Biochemist: The target is the alkyl hydroperoxide reductase subunit C/thiol specific antioxidant domain-containing protein from Roseivirga echinicomitans.

Target sequence: MFFEQKTNSSILNVKDSLESVDHKIRFDSLLRAHNELAILRINDSNCGLCIEVELEEILSFKTKLGTNQIAVFATFKSERNLKLMTNGLSGSGIPIFTIDYGELKLPVDEVNAPYYFTINSNHIVNHTFVPIRGIKPLNESYFNAISHVFSSQSK

Starting minibinder: NEELEEALKELKEIKKKLKEIKKEKKKESKKGMSKKKEKAFDNLISEFELIIEIYGEMIENEGGNAKFYIDQANSLLDIYVEVFEKSLKQ

In silico complex, binder last:
């Protein structure tokens, strides 16, 4: 099964009007400012413990790496449940964008688990990674590699 | 089954590639290697060792998911190789 490889190079159709749940930033503005972003994709059908682990991991990586090139794409039926689940990110500066059911489909969605990818200013998806819950060294290694990808773009 | 045997074969190729990377590091070290280049080799080696340890164990223990695990392993290694190759062009 080549879900990650099939997902890479996809063009992601994102609404021009997509705005963070706190109404502080538009996705298109964030992408223009940074040229590429790392995205944690979560869905309310995913294992709740898996979501909690990855939200902790993305907060830790932002803190350790000092990067603003991180965001969350979330598809949740309940806005209240999304707010409760993501409460630990409050004040972190990590924007959360709500995606309606069926609006974004990627081959890696078949895994039905939280996953990461990068998206560039042309809306091209790359560097897709499905973490294994409880194996923190994989997440650390992924984010270290992604930070180097981001750094090399300024040259 | 067939997926497990293919995954184990691919894992063996990953281990072979790690040996080749270690040999290349030694060769480049004899030529005089910058600290930046040495760190790039060390990172790539550590990344390969991590993948072999974690995904190798999962493939052997959970053979029913072997194709999934080897595909994830290869996907991560592609990212690590991309970073390594960009580091060498400096």
């Amino acid at each position: 099964m080549f879900f990650e490889q099939k997902t890479n190079s996809s063009i992601l159709n994102v609404k021009d009007s997509l705005e963070s749940v706190d109404h502080k930033i538009r996705f298109d503005s964030l992408l223009r400012a940074h040229n590429e972003l790392a995205i944690l994709r979560i869905n309310d059908s995913n294992c709740g413990l898996c979501i909690e682990v990855e939200l902790e991991e993305i907060l830790s990586f932002k803190t350790k790496l000092g990067t603003n090139q991180i965001a969350v794409f979330a598809t949740f039926k309940s806005e209240r449940n999304l707010k409760l689940m993501t409460n630990g990110l409050s004040g972190s500066g990590i924007p959360i964008f709500t995606i309606d059911y069926g609006e974004l489909k990627l081959p890696v969605d078949e895994v039905n688990a939280p996953y990461y990818f990068t998206i560039n200013s042309n809306h091209i998806v790359n560097h897709t990674f499905v973490p294994i819950r409880g194996i923190k060294p994989l997440n650390e290694s992924y984010f270290n590699a992604i930070s180097h990808v981001f750094s090399s773009q300024s040259k | 089954n067939e997926e497990l045997e293919e995954a184990l074969k691919e894992l063996k190729e990953i281990k072979k590639k790690l040996k080749e990377i270690k040999k290349e590091k030694k060769k480049e070290s004899k030529k005089g290697m910058s600290k930046k280049k040495e760190k790039a080799f060390d990172n790539l080696i550590s990344e390969f060792e991590l993948i072999i340890e974690i995904y190798g164990e999962m493939i052997e223990n959970e053979g029913g998911n072997a194709k999934f695990y080897i595909d994830q392993a290869n996907s991560l290694l592609d990212i690590y190789v991309e970073v390594f190759e960009k580091s060498l062009k400096q």

Structural biologist: All structures and binding effects here are computed predictions, not experimental measurements.

Biochemist: What does Gln72→Phe/Lys86→Thr do in the binder?

Structural biologist: Predicted binding is essentially unchanged. In binder helix 3, Gln72 hydrogen-bonds to the backbone of target Val130; phenylalanine instead rests against that residue and target Glu4, perhaps a fair exchange. Either side chain at 86 only grazes target Ser152.

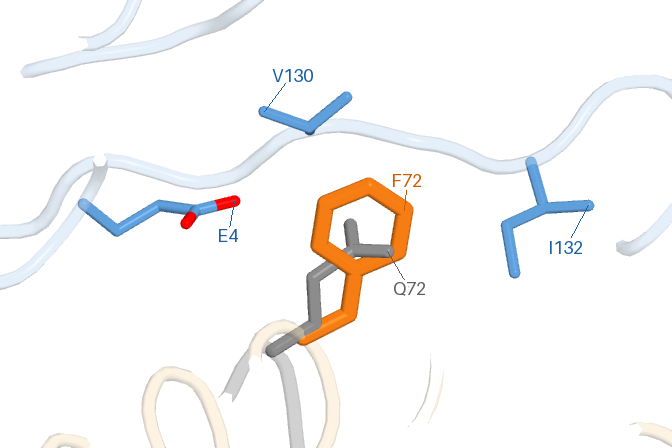
Gln72→Phe near target Glu4, Val130 and Ile132, with the old side chain gray, the new one orange and target residues blue. The close-ups each come from a single predicted structure, whose polar contacts are dashed; the text counts only contacts that most of the models share.

Biochemist: And Ile54→Trp/Asp71→Arg?

Structural biologist: That mutant underperforms badly in silico. Tryptophan, in helix 2, keeps the contacts with target Ile135 and Leu138 and adds Pro137. Arginine, in helix 3, touches target Phe2 and Glu4 but loses aspartate's hydrogen bonds to the Met1 and Phe2 backbone. Backbone NH groups suit a carboxylate, so that loss may matter, as may tryptophan's bulk.

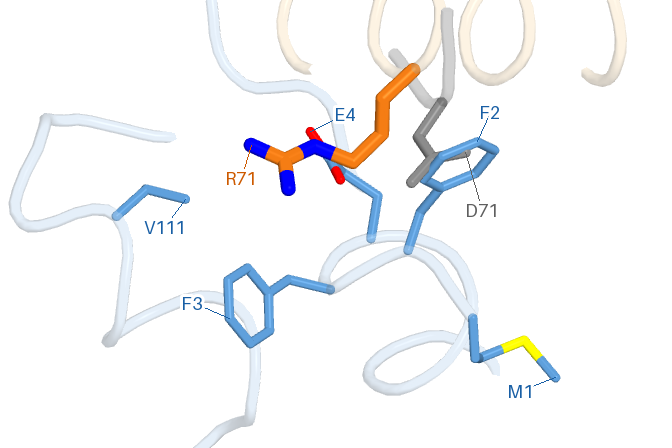
Asp71→Arg beside target Met1, Phe2 and Glu4.

Biochemist: What about Tyr55→Gln/Gln72→Asn/Glu82→Lys?

Structural biologist: Predicted binding is sharply reduced. Asn72 preserves the backbone bond to target Val130, but Gln55 in helix 2 loses tyrosine's contact with target Ile132, and Lys82 in helix 3 gives up the hydrogen bond to target His127. Poorer hydrophobic cover and the charge reversal could both contribute.

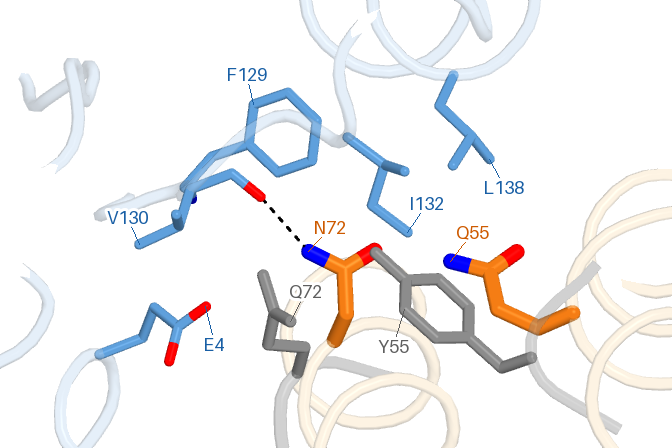
Gln72→Asn and Tyr55→Gln near target Val130, Ile132 and Leu138.

Biochemist: How does Asp71→Ser/Leu76→Gln/Glu82→Gln fare?

Structural biologist: It is inferior by the score. Ser71 loses the bonds to the target's N-terminal backbone, and Gln82 merely brushes target His127. Leu76, in helix 3, lies against target Phe129 and Tyr142; glutamine leaves Tyr142 and bonds to the Leu138 backbone. An amide probably suits this aromatic patch less well.

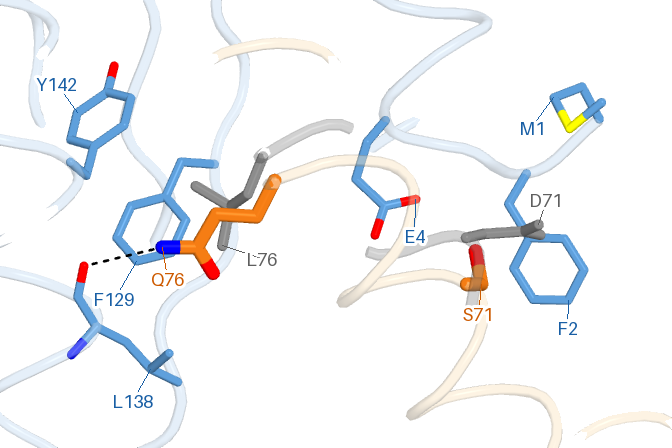
Leu76→Gln and Asp71→Ser with target Phe2, Phe129, Leu138 and Tyr142.

Biochemist: What happens with Glu47→Arg/Val83→Met?

Structural biologist: Predicted binding drops steeply, and no reliable bound arrangement emerges. Originally, Glu47 in helix 2 skims target Ser141, while Val83 in helix 3 fits against target Ala145 and His148. Longer side chains might disrupt that fit, but there are no trustworthy new contacts to judge by.

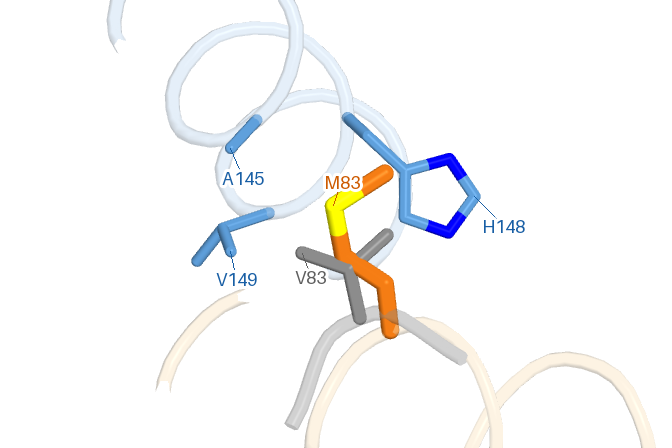
Val83→Met near target Ala145, His148 and Val149.

Biochemist: And Lys19→Glu/Glu47→Gly?

Structural biologist: This pair is predicted to diminish binding greatly. Position 19, in helix 1, has no stable target contact either way. Gly47 loses the light touch on target Ser141, and binder Leu50 slips off target Leu138. These modest shifts hardly explain the drop.

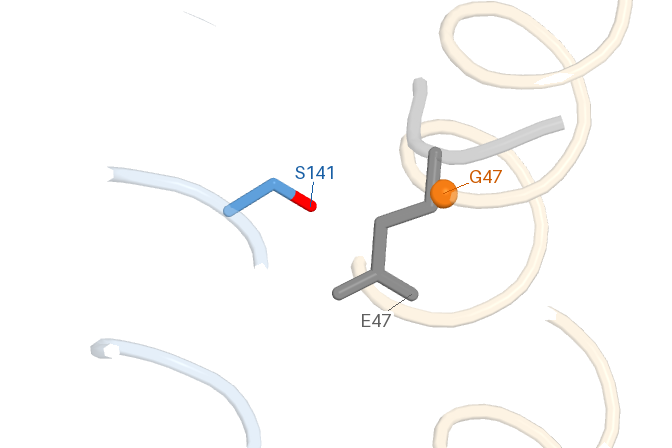
Glu47→Gly beside target Ser141.

Biochemist: What follows from Leu50→His/Lys86→Asn?

Structural biologist: The mutant is far inferior by the score. Leu50, in helix 2, covers target Pro137 and Leu138, whereas the more polar histidine only skims Pro137 and Ser141. Binder Tyr80 also loses its hydrogen bond to Ser141. Position 86 stays marginal, so lost hydrophobic packing is the likelier cause.

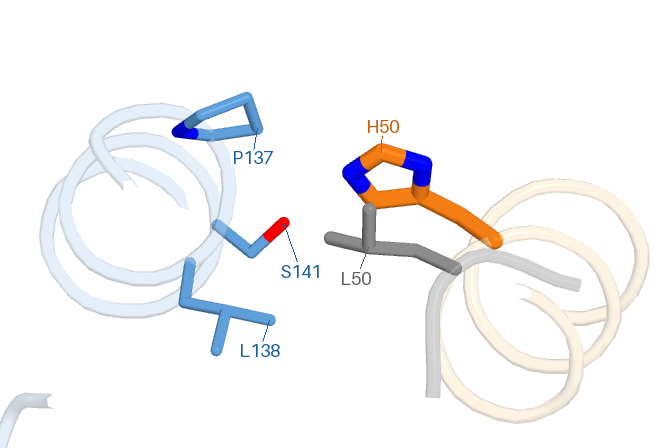
Leu50→His near target Pro137, Leu138 and Ser141.

Biochemist: How about Ile51→Trp/Tyr55→Ala/Asp78→His?

Structural biologist: Predicted binding is much reduced. Trp51 reaches target Pro137 and Leu138 from helix 2, but binder Leu50 loses both, and binder Ile54 leaves target Ile135. Alanine gives up Tyr55's contacts with target Ile132 and Leu138, while position 78 stays out of contact. The added ring seems to displace existing packing.

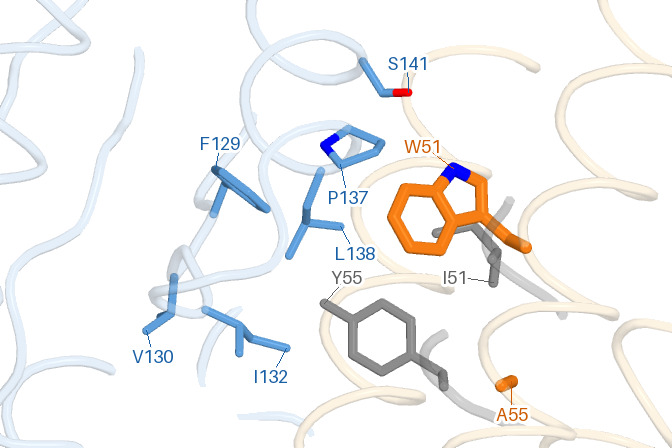
Ile51→Trp and Tyr55→Ala with target Ile132, Pro137 and Leu138.

Biochemist: What does Ile54→Val/Ser75→Asn give?

Structural biologist: Predicted binding is improved, making this the best design so far. In helix 3, Asn75 keeps serine's contact with target Glu4 and its bond to the Thr128 backbone, and its longer amide adds a hydrogen bond to target Asn8. The smaller Val54 holds target Ile135 but releases Leu138. The new bond is a plausible reason, though neither change appears alone.

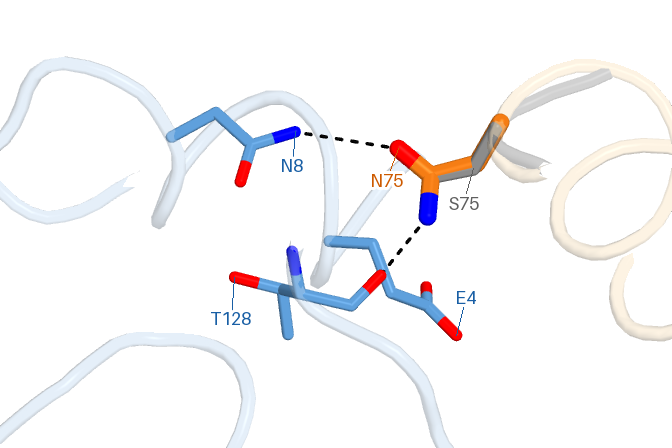
Ser75→Asn among target Glu4, Asn8 and Thr128.

Biochemist: On that design, what about Asn43→Glu/Leu76→Met/Lys86→Ile?

Structural biologist: It outperforms its parent in silico and becomes the best design so far, so these changes carry forward too. Met76 retains target Phe129 and Tyr142 while dropping Leu138; its flexible nonpolar chain may fit the rings well. Glu43, in helix 2, now grazes target His148, and Ile86 brushes target Val149 as well as Ser152. No single contact clearly explains the gain.

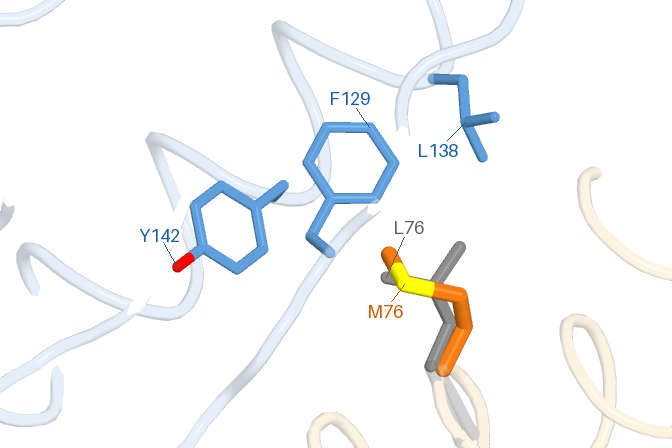
Leu76→Met near target Phe129, Leu138 and Tyr142.

Biochemist: And Glu47→Arg/Gln72→Val/Val83→Leu?

Structural biologist: Predicted binding falls drastically, with no dependable placement of the binder. Beforehand, Val83 meets target Ala145 and His148, while Glu47 and Gln72 touch the target only lightly. Both mutants combining Arg47 with a larger residue at 83 behave this way, so I cannot separate those changes.

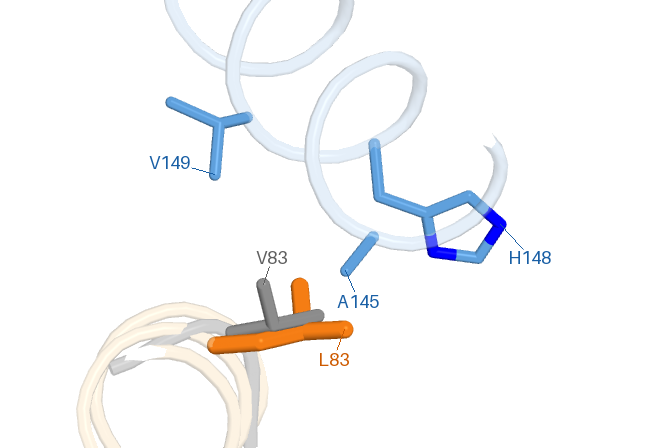
Val83→Leu beside target Ala145, His148 and Val149.

Biochemist: What comes of Tyr69→Met/Asn75→Phe/Met76→Ile?

Structural biologist: It underperforms heavily in silico, and the binder docks differently. Phenylalanine cannot make Asn75's hydrogen bonds and sits instead among target His127, Tyr142, Ala145, Ile146 and Val149. Ile76 trades target Phe129 for Ser141, and position 69 loses its slight contact with target Ile132. The polar bonds may help fix the binder's position.

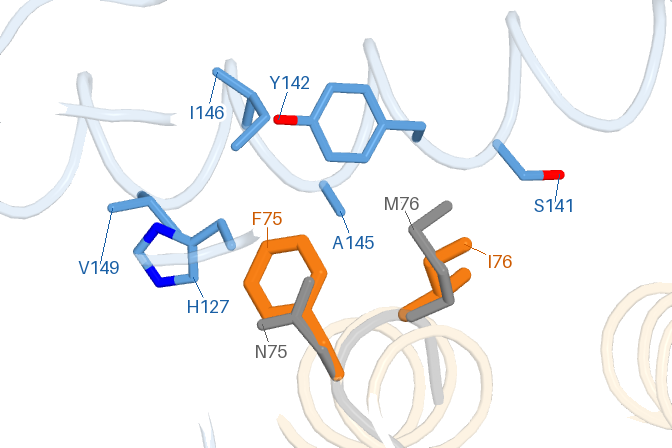
Asn75→Phe and Met76→Ile near target His127, Ser141 and Tyr142, with the old binder laid onto the new pose.

Biochemist: How does Met76→Tyr/Val83→Leu/Ile86→Leu compare?

Structural biologist: By the score, it is markedly inferior. Tyr76 keeps target Phe129 and bonds to the Val130 backbone, but loses Tyr142. Leu83 exchanges target His148 for Val149, and Leu86 drifts out of contact. As with glutamine at 76, a new backbone bond may not make up for leaving Tyr142.

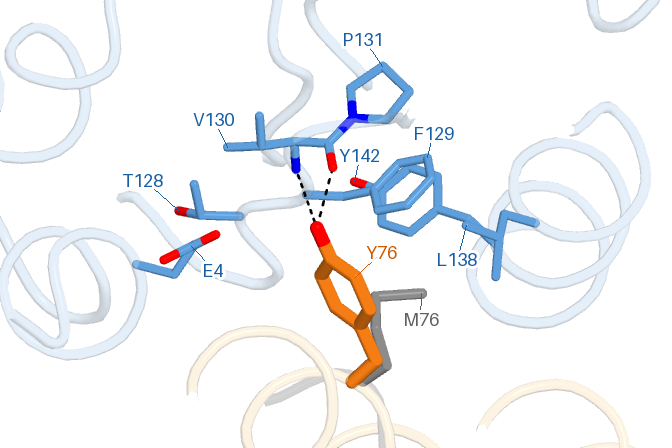
Met76→Tyr with target Phe129, Val130 and Tyr142.

Biochemist: And Glu47→Ala/Val81→Ile/Ile86→Leu?

Structural biologist: Predicted binding stays about level, so nothing is carried forward. Leu86 settles more fully against target Val149 and Ser152, Ala47 loses the faint contact with target Ser141, and position 81 stays off the interface. These peripheral sites appear tolerant, which suggests the previous mutant's drop comes from position 76 or 83.

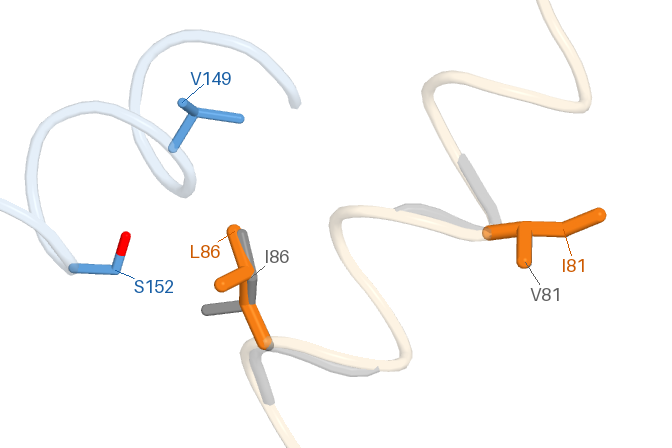
Ile86→Leu and Val81→Ile, shown with target Val149 and Ser152.

Biochemist: What about Tyr55→Met/Asn75→Ile/Gln90→Thr?

Structural biologist: A large loss of binding is predicted. Ile75 still touches target Phe2 and Glu4 but cannot hydrogen-bond to Asn8 or the Thr128 backbone. Met55 preserves the contacts with target Ile132 and Leu138, and the terminal Thr90 loses only a glancing contact with target Ser152. I suspect position 75 most, although binder Phe68 also moves off target Val111.

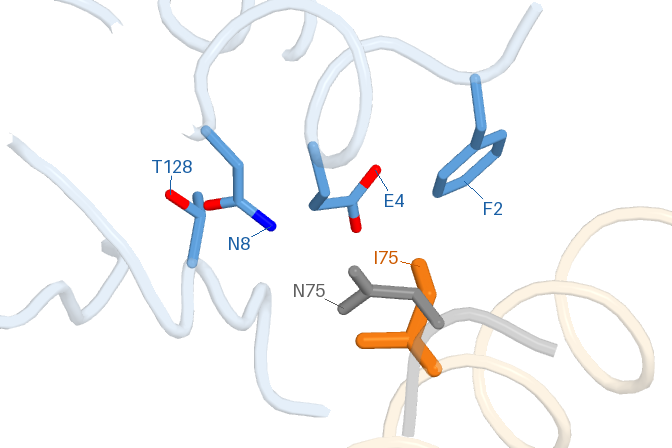
Asn75→Ile among target Phe2, Glu4, Asn8 and Thr128.

Biochemist: What does Glu47→Gly/Ile79→Leu do?

Structural biologist: Predicted binding is about the same, and the best design so far stands. In helix 3, Leu79 keeps target His127 and Tyr142 and adds Ale145's neighborhood, touching both Ala145 and Ile146, without net benefit. Gly47 again leaves target Ser141. Its tolerance here casts suspicion on the earlier Lys19→Glu, though the background and partner change differ.

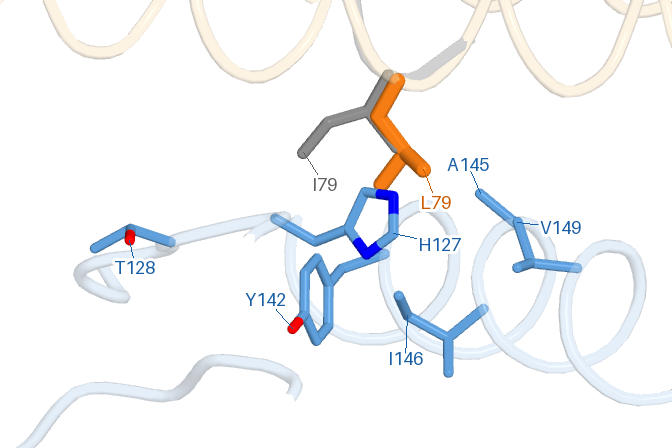
Ile79→Leu near target His127, Tyr142, Ala145 and Ile146.

Biochemist: Which design is best overall?

Structural biologist: The one carrying Asn43→Glu/Ile54→Val/Ser75→Asn/Leu76→Met/Lys86→Ile. It outperforms the start in silico, with a confidently predicted interface.

Final sequence: NEELEEALKELKEIKKKLKEIKKEKKKESKKGMSKKKEKAFDELISEFELIIEVYGEMIENEGGNAKFYIDQANNMLDIYVEVFEISLKQ

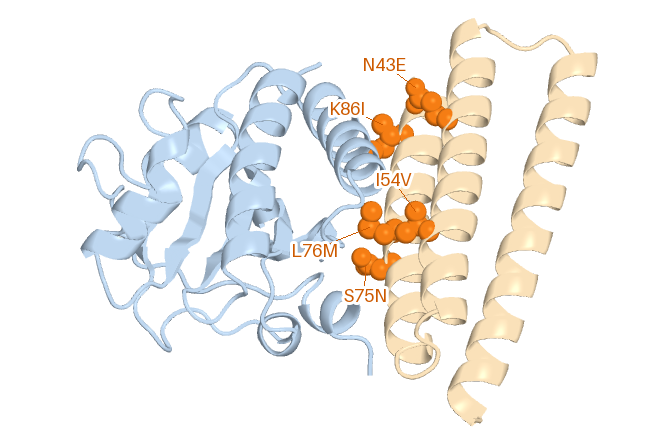
The final complex, with the target pale blue, the binder pale orange and side chains that differ from the start as orange spheres.

Biochemist: So what does this target want from a binder?

Structural biologist: The predictions favor hydrophobic packing along helices 2 and 3, held by well-placed hydrogen bonds. In helix 2, binder Leu50, Val54, Tyr55 and Met58 cover target Ile132, Ile135, Pro137 and Leu138. In helix 3, they favor methionine or leucine at 76 against target Phe129 and Tyr142, isoleucine or leucine at 79, and compact valine at 83 against target Ala145 and His148. Binder Phe68 covers target Val111, and Tyr80 bonds to target Ser141.

The favored polar residues are Asn75, bridging target Asn8 and Thr128, Glu82 at target His127, and Asp71 beside the target's N-terminus.

Since the changes come in groups, the cautions are inferences. The predictions disfavor tryptophan at 51 or 54, polar replacements at 50, 55 or 76, nonpolar ones at 75, loss of the acids at 71 and 82, and larger residues at 83, particularly alongside Arg47.